The starting design is a 64-residue minibinder whose three helices rest against a VapC family toxin from a type II toxin-antitoxin system of Bacteroidota. Every structure and binding outcome here comes from computation, not from experiment.

Target sequence: MHIIDSNIIIYSANPKLSFLRQYFTSANHCVASISIIEVLGYYKLDAADKKYFDALLKYVTIIPLTDIIIHEAVAIRQANNLTLADSIIAATAITSHAELITRNTGDFKNIKKLKVVNPFKE

Starting binder: QNSSAASEEAREEFLRLRREFHEQFEEFLRENGDTEEAEDAFFRDPENMRKYYEADAAFERVLQ

The two are predicted to dock like this:
């Protein structure tokens, strides 16, 4: 099972990075609910990107922000210098027993319970 | 989740077209350099853009 971070979703709209779309065709690939805000909440989002992201986010499995995830995110953020969003994404992956798919592996490398995969590096 | 035979076929078609397109793109970069200028040249070619749009249309069908 994989949790896909928000930036991977955003990058997948770029033709040069469209190989990333393979990560959305499996039932084992999921998205944390906070990524809906990060992807669709951009105030300069154009109509073509909005159409694409709306369709993609309806298709993929969304993991809701539960009390268990919130408590895990608190613990992660207390132990690591992470943003609120990254703490929630990491907690979602840990509590789901999932690997995190992200380009920014350095931000998460000190979280021992979390396996991180960079889709730009094989 | 729509796990019919038609959904499986759409997914398989998309993955085939994406693999074919990506392999052509990577081969072009190996031959011409992995630079922004080479990437832009690849996408200026109407045939390469047509293949991208074919894979893109297949992906849209997966998402439906």
């Amino acid at each position: 099972m994989h949790i896909i971070d928000s930036n991977i979703i955003i990058y997948s709209a770029n033709p040069k990075l469209s190989f990333l779309r393979q990560y959305f065709t499996s039932a084992n690939h999921c998205v944390a609910s906070i990524s809906i805000i990060e992807v669709l909440g951009y105030y300069k989002l154009d109509a073509a990107d909005k159409k694409y992201f709306d369709a993609l986010l309806k298709y993929v499995t969304i993991i809701p922000l539960t009390d268990i995830i919130i408590h895990e995110a608190v613990a992660i953020r207390q132990a690591n210098n992470l943003t609120l969003a990254d703490s929630i994404i990491a907690a979602t992956a840990i509590t789901s027993h999932a690997e995190l798919i992200t380009r920014n592996t350095g931000d998460f490398k000190n979280i021992k319970k979390l396996k991180v995969v960079n889709p730009f590096k094989e | 989740q729509n796990s019919s035979a038609a959904s499986e076929e759409a997914r398989e078609e998309f993955l085939r077209l994406r693999r074919e397109f990506h392999e052509q793109f990577e081969e072009f970069l190996r031959e011409n350099g992995d630079t922004e200028e080479a990437e832009d040249a690849f996408f200026r070619d109407p045939e390469n853009m047509r293949k991208y749009y074919e894979a893109d249309a297949a992906f849209e069908r997966v998402l439906q």

The binder's helix 1 lies along target F19, R21, Q22 and T25. Helix 2 meets a target loop at P15 and K16, while helix 3 stretches from target P15 and R21 to F24, T25, Y52, A55, L56 and Y59. Both chains have a Y52.

Each candidate carries replacements in the binder and is compared with the parent, the best design up to that point.

## Candidate 1

Is the E39K variant worth pursuing for binding?

Prediction: No, it binds worse. Binder E39, in helix 2, lies against target K16 and forms a salt bridge with it. The variant has no reliably modelled position on the target. Lysine puts a positive charge beside another, so repulsion is a likely cause. The starting design remains the parent.

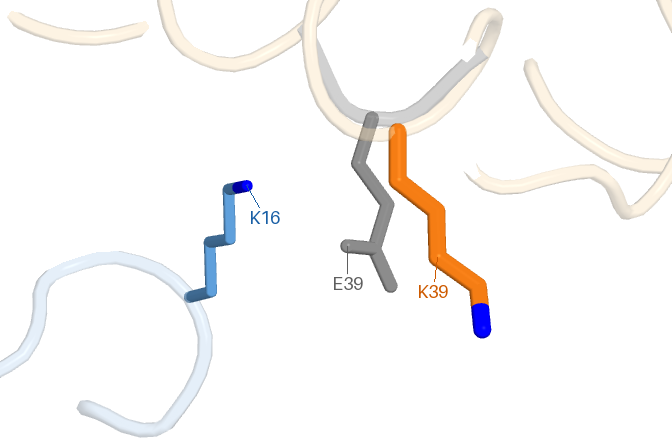
E39K is overlaid on the parent's pose near target K16, with the old side chain gray, the new one orange and target residues blue. Here and below, any dashes link polar atoms that lie close in one sampled model; the text goes by what most predictions agree on, which may be fewer bonds.

## Candidate 2

True or false: V62L+L63I makes the design a weaker binder of the target.

Prediction: True, it becomes weaker. At the end of helix 3, binder V62 touches target Y59, and L63 nestles against target A55, L56 and Y59. The variant cannot be placed with confidence. Both replacements stay hydrophobic but change shape, which may spoil the fit, though neither can be blamed individually. The pair is dropped.

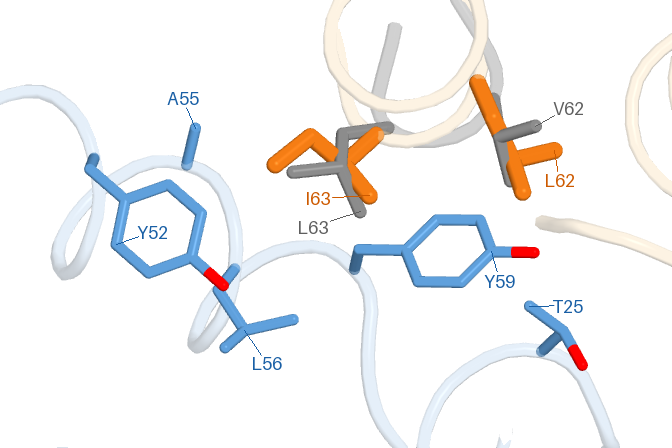
V62L and L63I are shown with target T25, Y52, A55, L56 and Y59.

## Candidate 3

Is A6I+E39K an upgrade over the parent for binding?

Prediction: No, it's a downgrade. Binder A6, in helix 1, has no lasting contact with the target, while E39K again removes the acidic partner of target K16. No dependable pose emerges. The charge reversal is unfavorable by itself, and isoleucine at position 6 does not rescue it. Neither is kept.

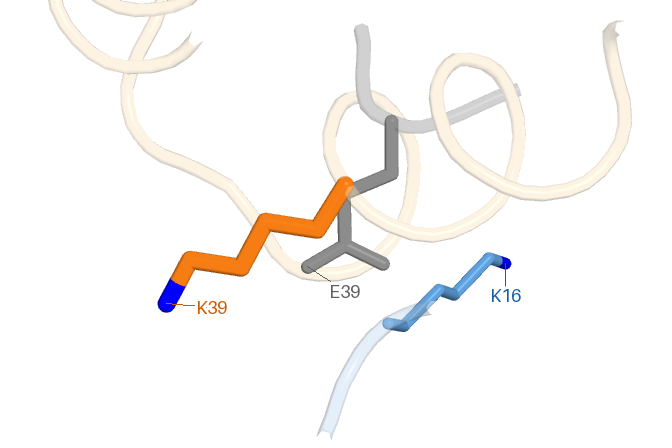
E39K is laid onto the parent's pose beside target K16.

## Candidate 4

Is the F21Y+L63I variant worth pursuing for binding?

Prediction: No, it binds less well, and the parent stays. Binder F21, in helix 1, only grazes target P15 and S18, whereas L63 sits against target A55, L56 and Y59. The variant's placement is uncertain. Both candidates containing L63I fare worse, hinting that branching close to the backbone fits poorly here, but the hydroxyl added at position 21 could also matter.

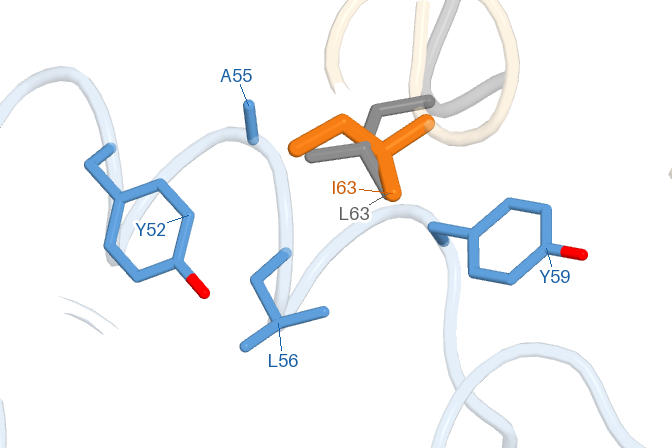
L63I is shown with target Y52, A55, L56 and Y59.

## Candidate 5

True or false: D56Y+E60M weakens binding to the target.

Prediction: False, it becomes a much stronger binder. In helix 3, binder D56 gives up its salt bridge with target R21, and the new tyrosine lies against both R21 and target Y52. Binder E60 has no persistent contact, and methionine there just brushes target Y52 and A55. Elsewhere, binder F14 gains contact with target Q22, and binder Y52 now packs against target R21.

An aromatic ring suits both arginine's flat charged group and a neighboring tyrosine, which may explain the gain, but neither replacement is tested alone. Both enter the new parent.

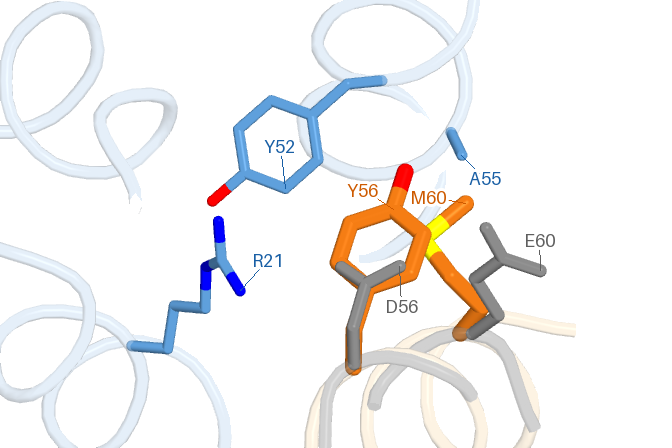
D56Y and E60M are shown with target R21, Y52 and A55.

## Candidate 6

Is F43Q an upgrade over the parent for binding?

Prediction: No, it's a steep downgrade. Binder F43, in helix 2, rests on target P15 and K16, and with glutamine there is no trustworthy pose. A polar amide is probably a poor substitute for a phenyl ring against proline and the carbon chain of lysine. F43 stays.

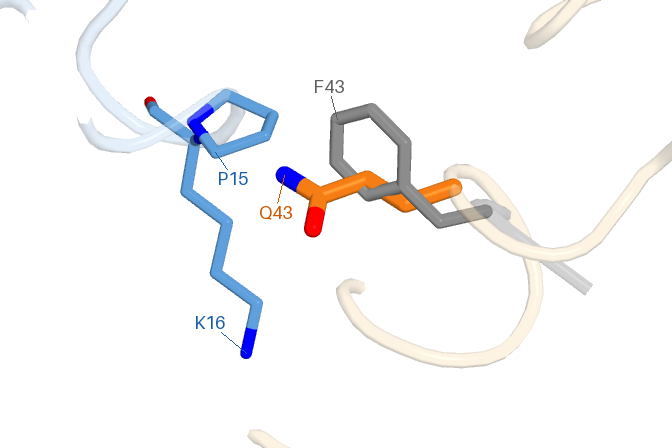
F43Q is overlaid on the parent's pose at target P15 and K16.

## Candidate 7

Is the F14Y variant worth pursuing for binding?

Prediction: No, it binds worse. Binder F14, in helix 1, contacts target R21, Q22 and T25. Tyrosine keeps R21 and T25 but trades packing against Q22 for a hydrogen bond to its backbone. Binder Q1, L15 and R18 also lose contact with target A27, Q22 and F19, respectively. Accommodating the hydroxyl may shift the helix, costing more than the new bond returns. F14 is retained.

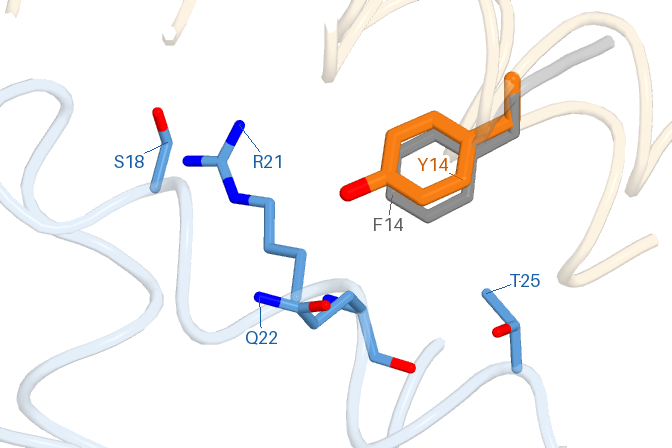
F14Y is shown with target S18, R21, Q22 and T25.

## Candidate 8

True or false: R11H+D40Y makes the design a weaker binder.

Prediction: True, it becomes far weaker. In the parent, binder R11 of helix 1 leans on target T25, and D40 of helix 2 forms a salt bridge with target K16. The variant finds no convincing pose. Histidine has less reach than arginine and tyrosine lacks aspartate's charge, so either or both could be responsible. Both are discarded.

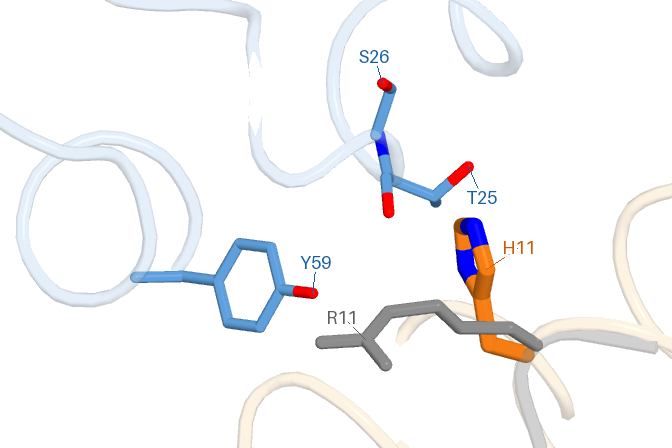
R11H is laid onto the parent's pose near target T25, S26 and Y59.

## Candidate 9

Is F43W an upgrade over the parent for binding?

Prediction: No, it's a large step down. Tryptophan keeps an aromatic side chain where binder F43 meets target P15 and K16, yet the complex cannot be modelled with confidence. Taken with F43Q, this suggests that the spot needs a nonpolar ring of about phenylalanine's size. The parent is unchanged.

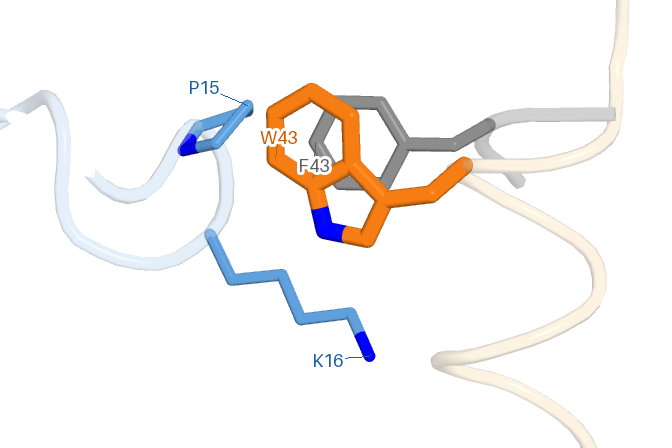
F43W is overlaid on the parent's pose at target P15 and K16.

## Candidate 10

Is the F21N+Y52L variant worth pursuing for binding?

Prediction: No, it binds much worse and is set aside. Binder F21 only skims target S18, but binder Y52, in helix 3, contacts target P15 and R21 and hydrogen-bonds to R21. The variant has no reliable placement. Leucine offers neither ring nor hydroxyl, a plausible cause, although asparagine at position 21 might also disturb the binder's own fold.

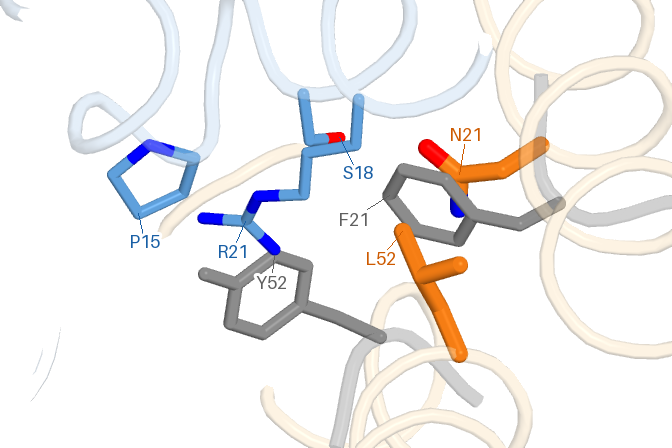
Y52L and F21N are laid onto the parent's pose with target P15, S18 and R21.

## Candidate 11

True or false: D40P weakens binding to the target.

Prediction: True, and by a wide margin. Replacing binder D40 removes a salt bridge with target K16 and leaves the pose uncertain. Both variants lacking this aspartate fare badly, consistent with a role for its charge, but proline may also distort helix 2. D40 stays.

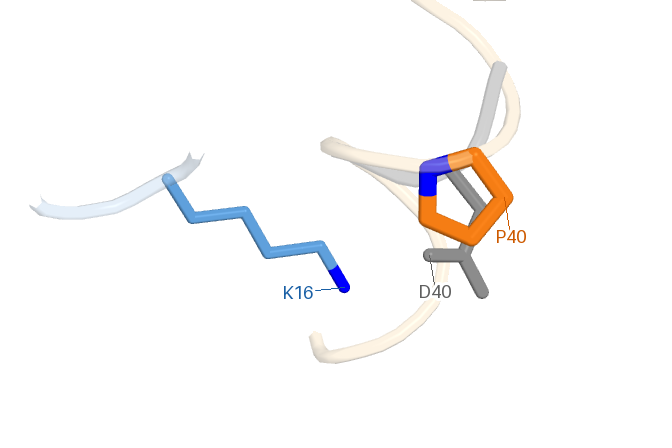
D40P is overlaid on the parent's pose beside target K16.

## Candidate 12

Is R18Q an upgrade over the parent for binding?

Prediction: Yes, it's a major upgrade. Binder R18, in helix 1, lies against target F19 and Q22. Glutamine keeps F19, lets go of Q22, and both touches and hydrogen-bonds to target S18. The shorter, neutral amide seems well matched to serine's hydroxyl, and shedding a positive charge may help near target K16 and R21. This candidate becomes the parent.

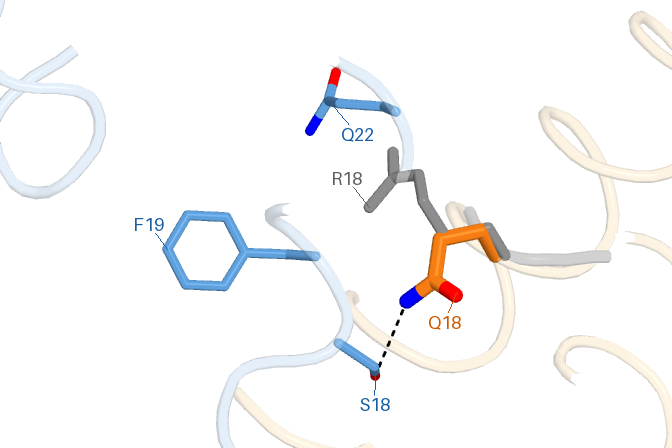
R18Q is shown with target S18, F19 and Q22.

## Candidate 13

Is the S3A+S7A variant worth pursuing for binding?

Prediction: Not for binding; it's essentially unchanged. Binder S3 lies in the opening loop and S7 in helix 1. Neither position holds a contact with the target as serine or as alanine, so the hydroxyls appear dispensable. The pair is not adopted.

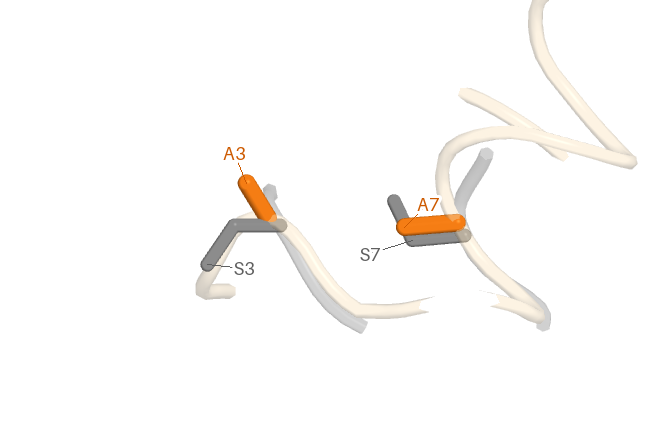
S3A and S7A are shown, with no target residue close enough to draw.

## Candidate 14

True or false: F25Q makes the design a weaker binder.

Prediction: False; its binding barely shifts. In the parent, binder F25 of helix 1 rests against target K16. Glutamine instead hydrogen-bonds to that residue's backbone, while binder E39 loses its salt bridge with K16. The gains and losses may roughly cancel. F25 is kept.

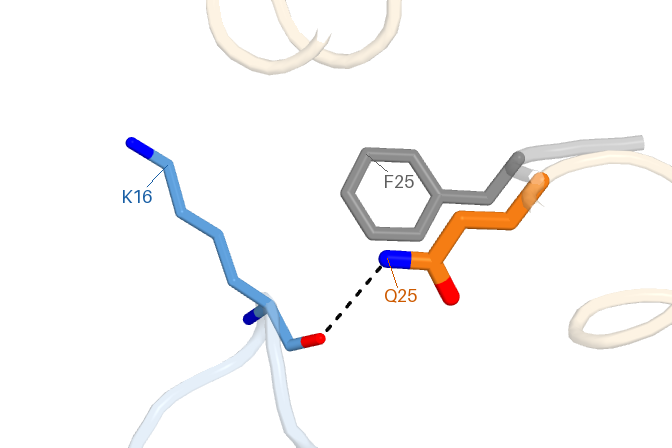
F25Q is shown with target K16.

## Candidate 15

Is S3A an upgrade over the parent for binding?

Prediction: No, it's a sideways move. This loop position in the binder has no regular target partner before or after the replacement, which fits the neutral result. S3 remains.

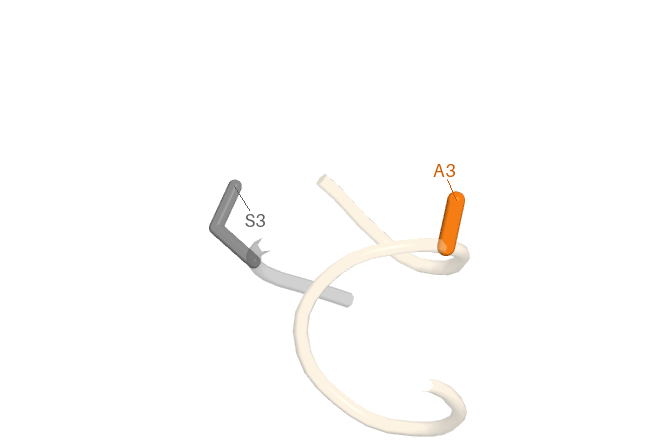
S3A is shown with the parent laid onto the new pose and no target residue near enough to draw.

## Candidate 16

Is the S7A variant worth pursuing for binding?

Prediction: Not for binding; it's about the same. Alanine generally favors helices, but binder position 7 stays out of the interface either way. With S3A also neutral alone, their joint result is unlikely to hide opposing effects. S7 remains.

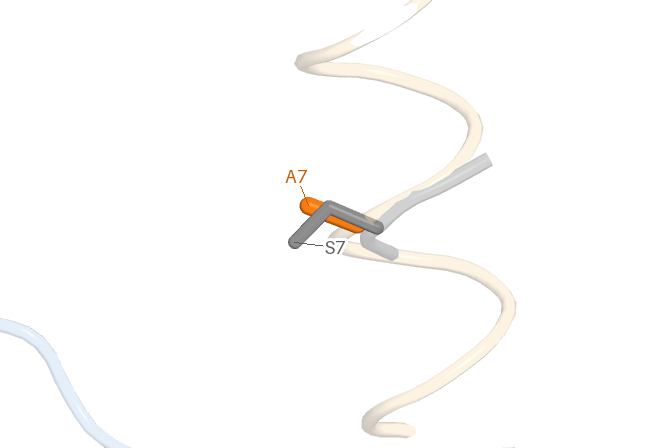
S7A is shown, with no target residue in drawing range.

## Candidate 17

True or false: E31K+Y53K weakens binding to the target.

Prediction: False; binding hardly moves. Binder E31 in helix 1 and Y53 in helix 3 make no sustained target contact, and neither do the lysines. Added positive charge seems tolerable away from the interface. Neither replacement is carried forward.

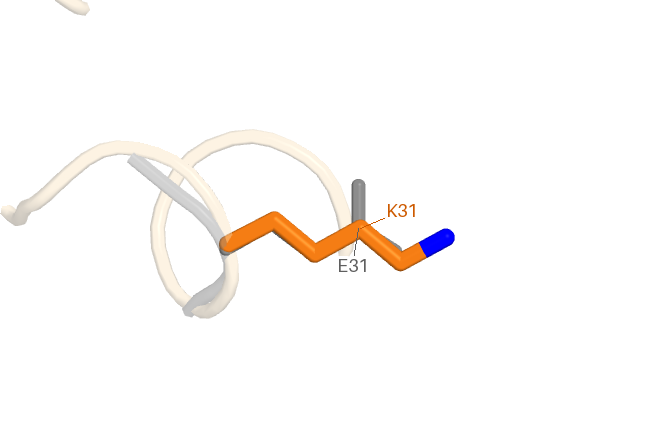
E31K is shown, with no target residue close enough to appear.

## Candidate 18

Is H22N an upgrade over the parent for binding?

Prediction: No, it comes out about level. Binder H22, in helix 1, touches target F19, and asparagine preserves that contact, so a ring appears unnecessary here. H22 stays.

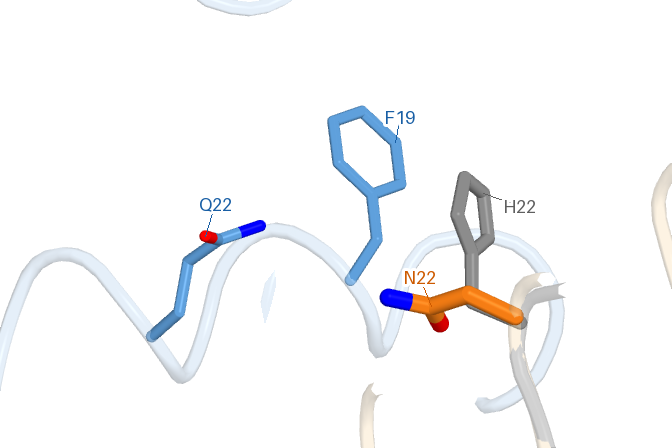
H22N is shown with target F19 and Q22.

## What the predictions favor

The overall best is candidate 12, which carries R18Q+D56Y+E60M. It has a confidently modelled interface and is predicted to bind far better than the starting design.

Final binder: QNSSAASEEAREEFLRLQREFHEQFEEFLRENGDTEEAEDAFFRDPENMRKYYEAYAAFMRVLQ

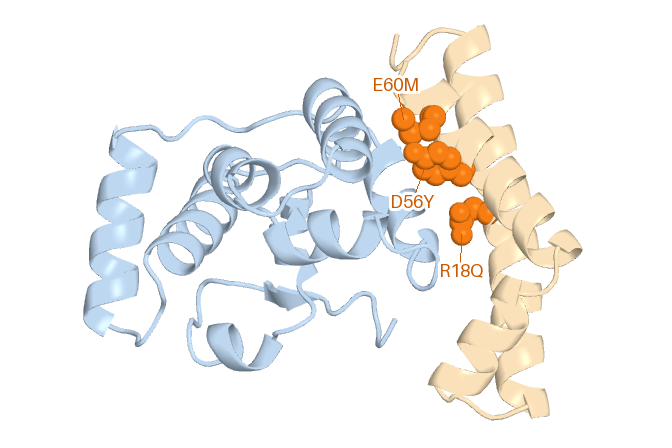
The final complex shows the target in pale blue, the binder in pale orange and side chains that differ from the start as orange spheres.

Around target R21, the predictions favor aromatic side chains: binder F14, Y52, F59 and Y56, the last introduced together with M60. Binder F59, never varied, also reaches target F24, T25 and Y52. At the target's P15 and K16 loop, they favor phenylalanine at binder position 43, flanked by acidic E39 and D40. Target S18 and F19 suit a neutral glutamine at binder position 18. Hydrophobic V62 and L63 cover the area around target Y59 and R11 meets target T25, though these three are changed only in pairs of replacements.

Binder positions 3, 7, 22, 25, 31 and 53 tolerate the replacements tried, with no predicted gain. The predictions argue against a positive charge at 39, proline at 40, a polar or bulkier side chain at 43, and an added hydroxyl at 14.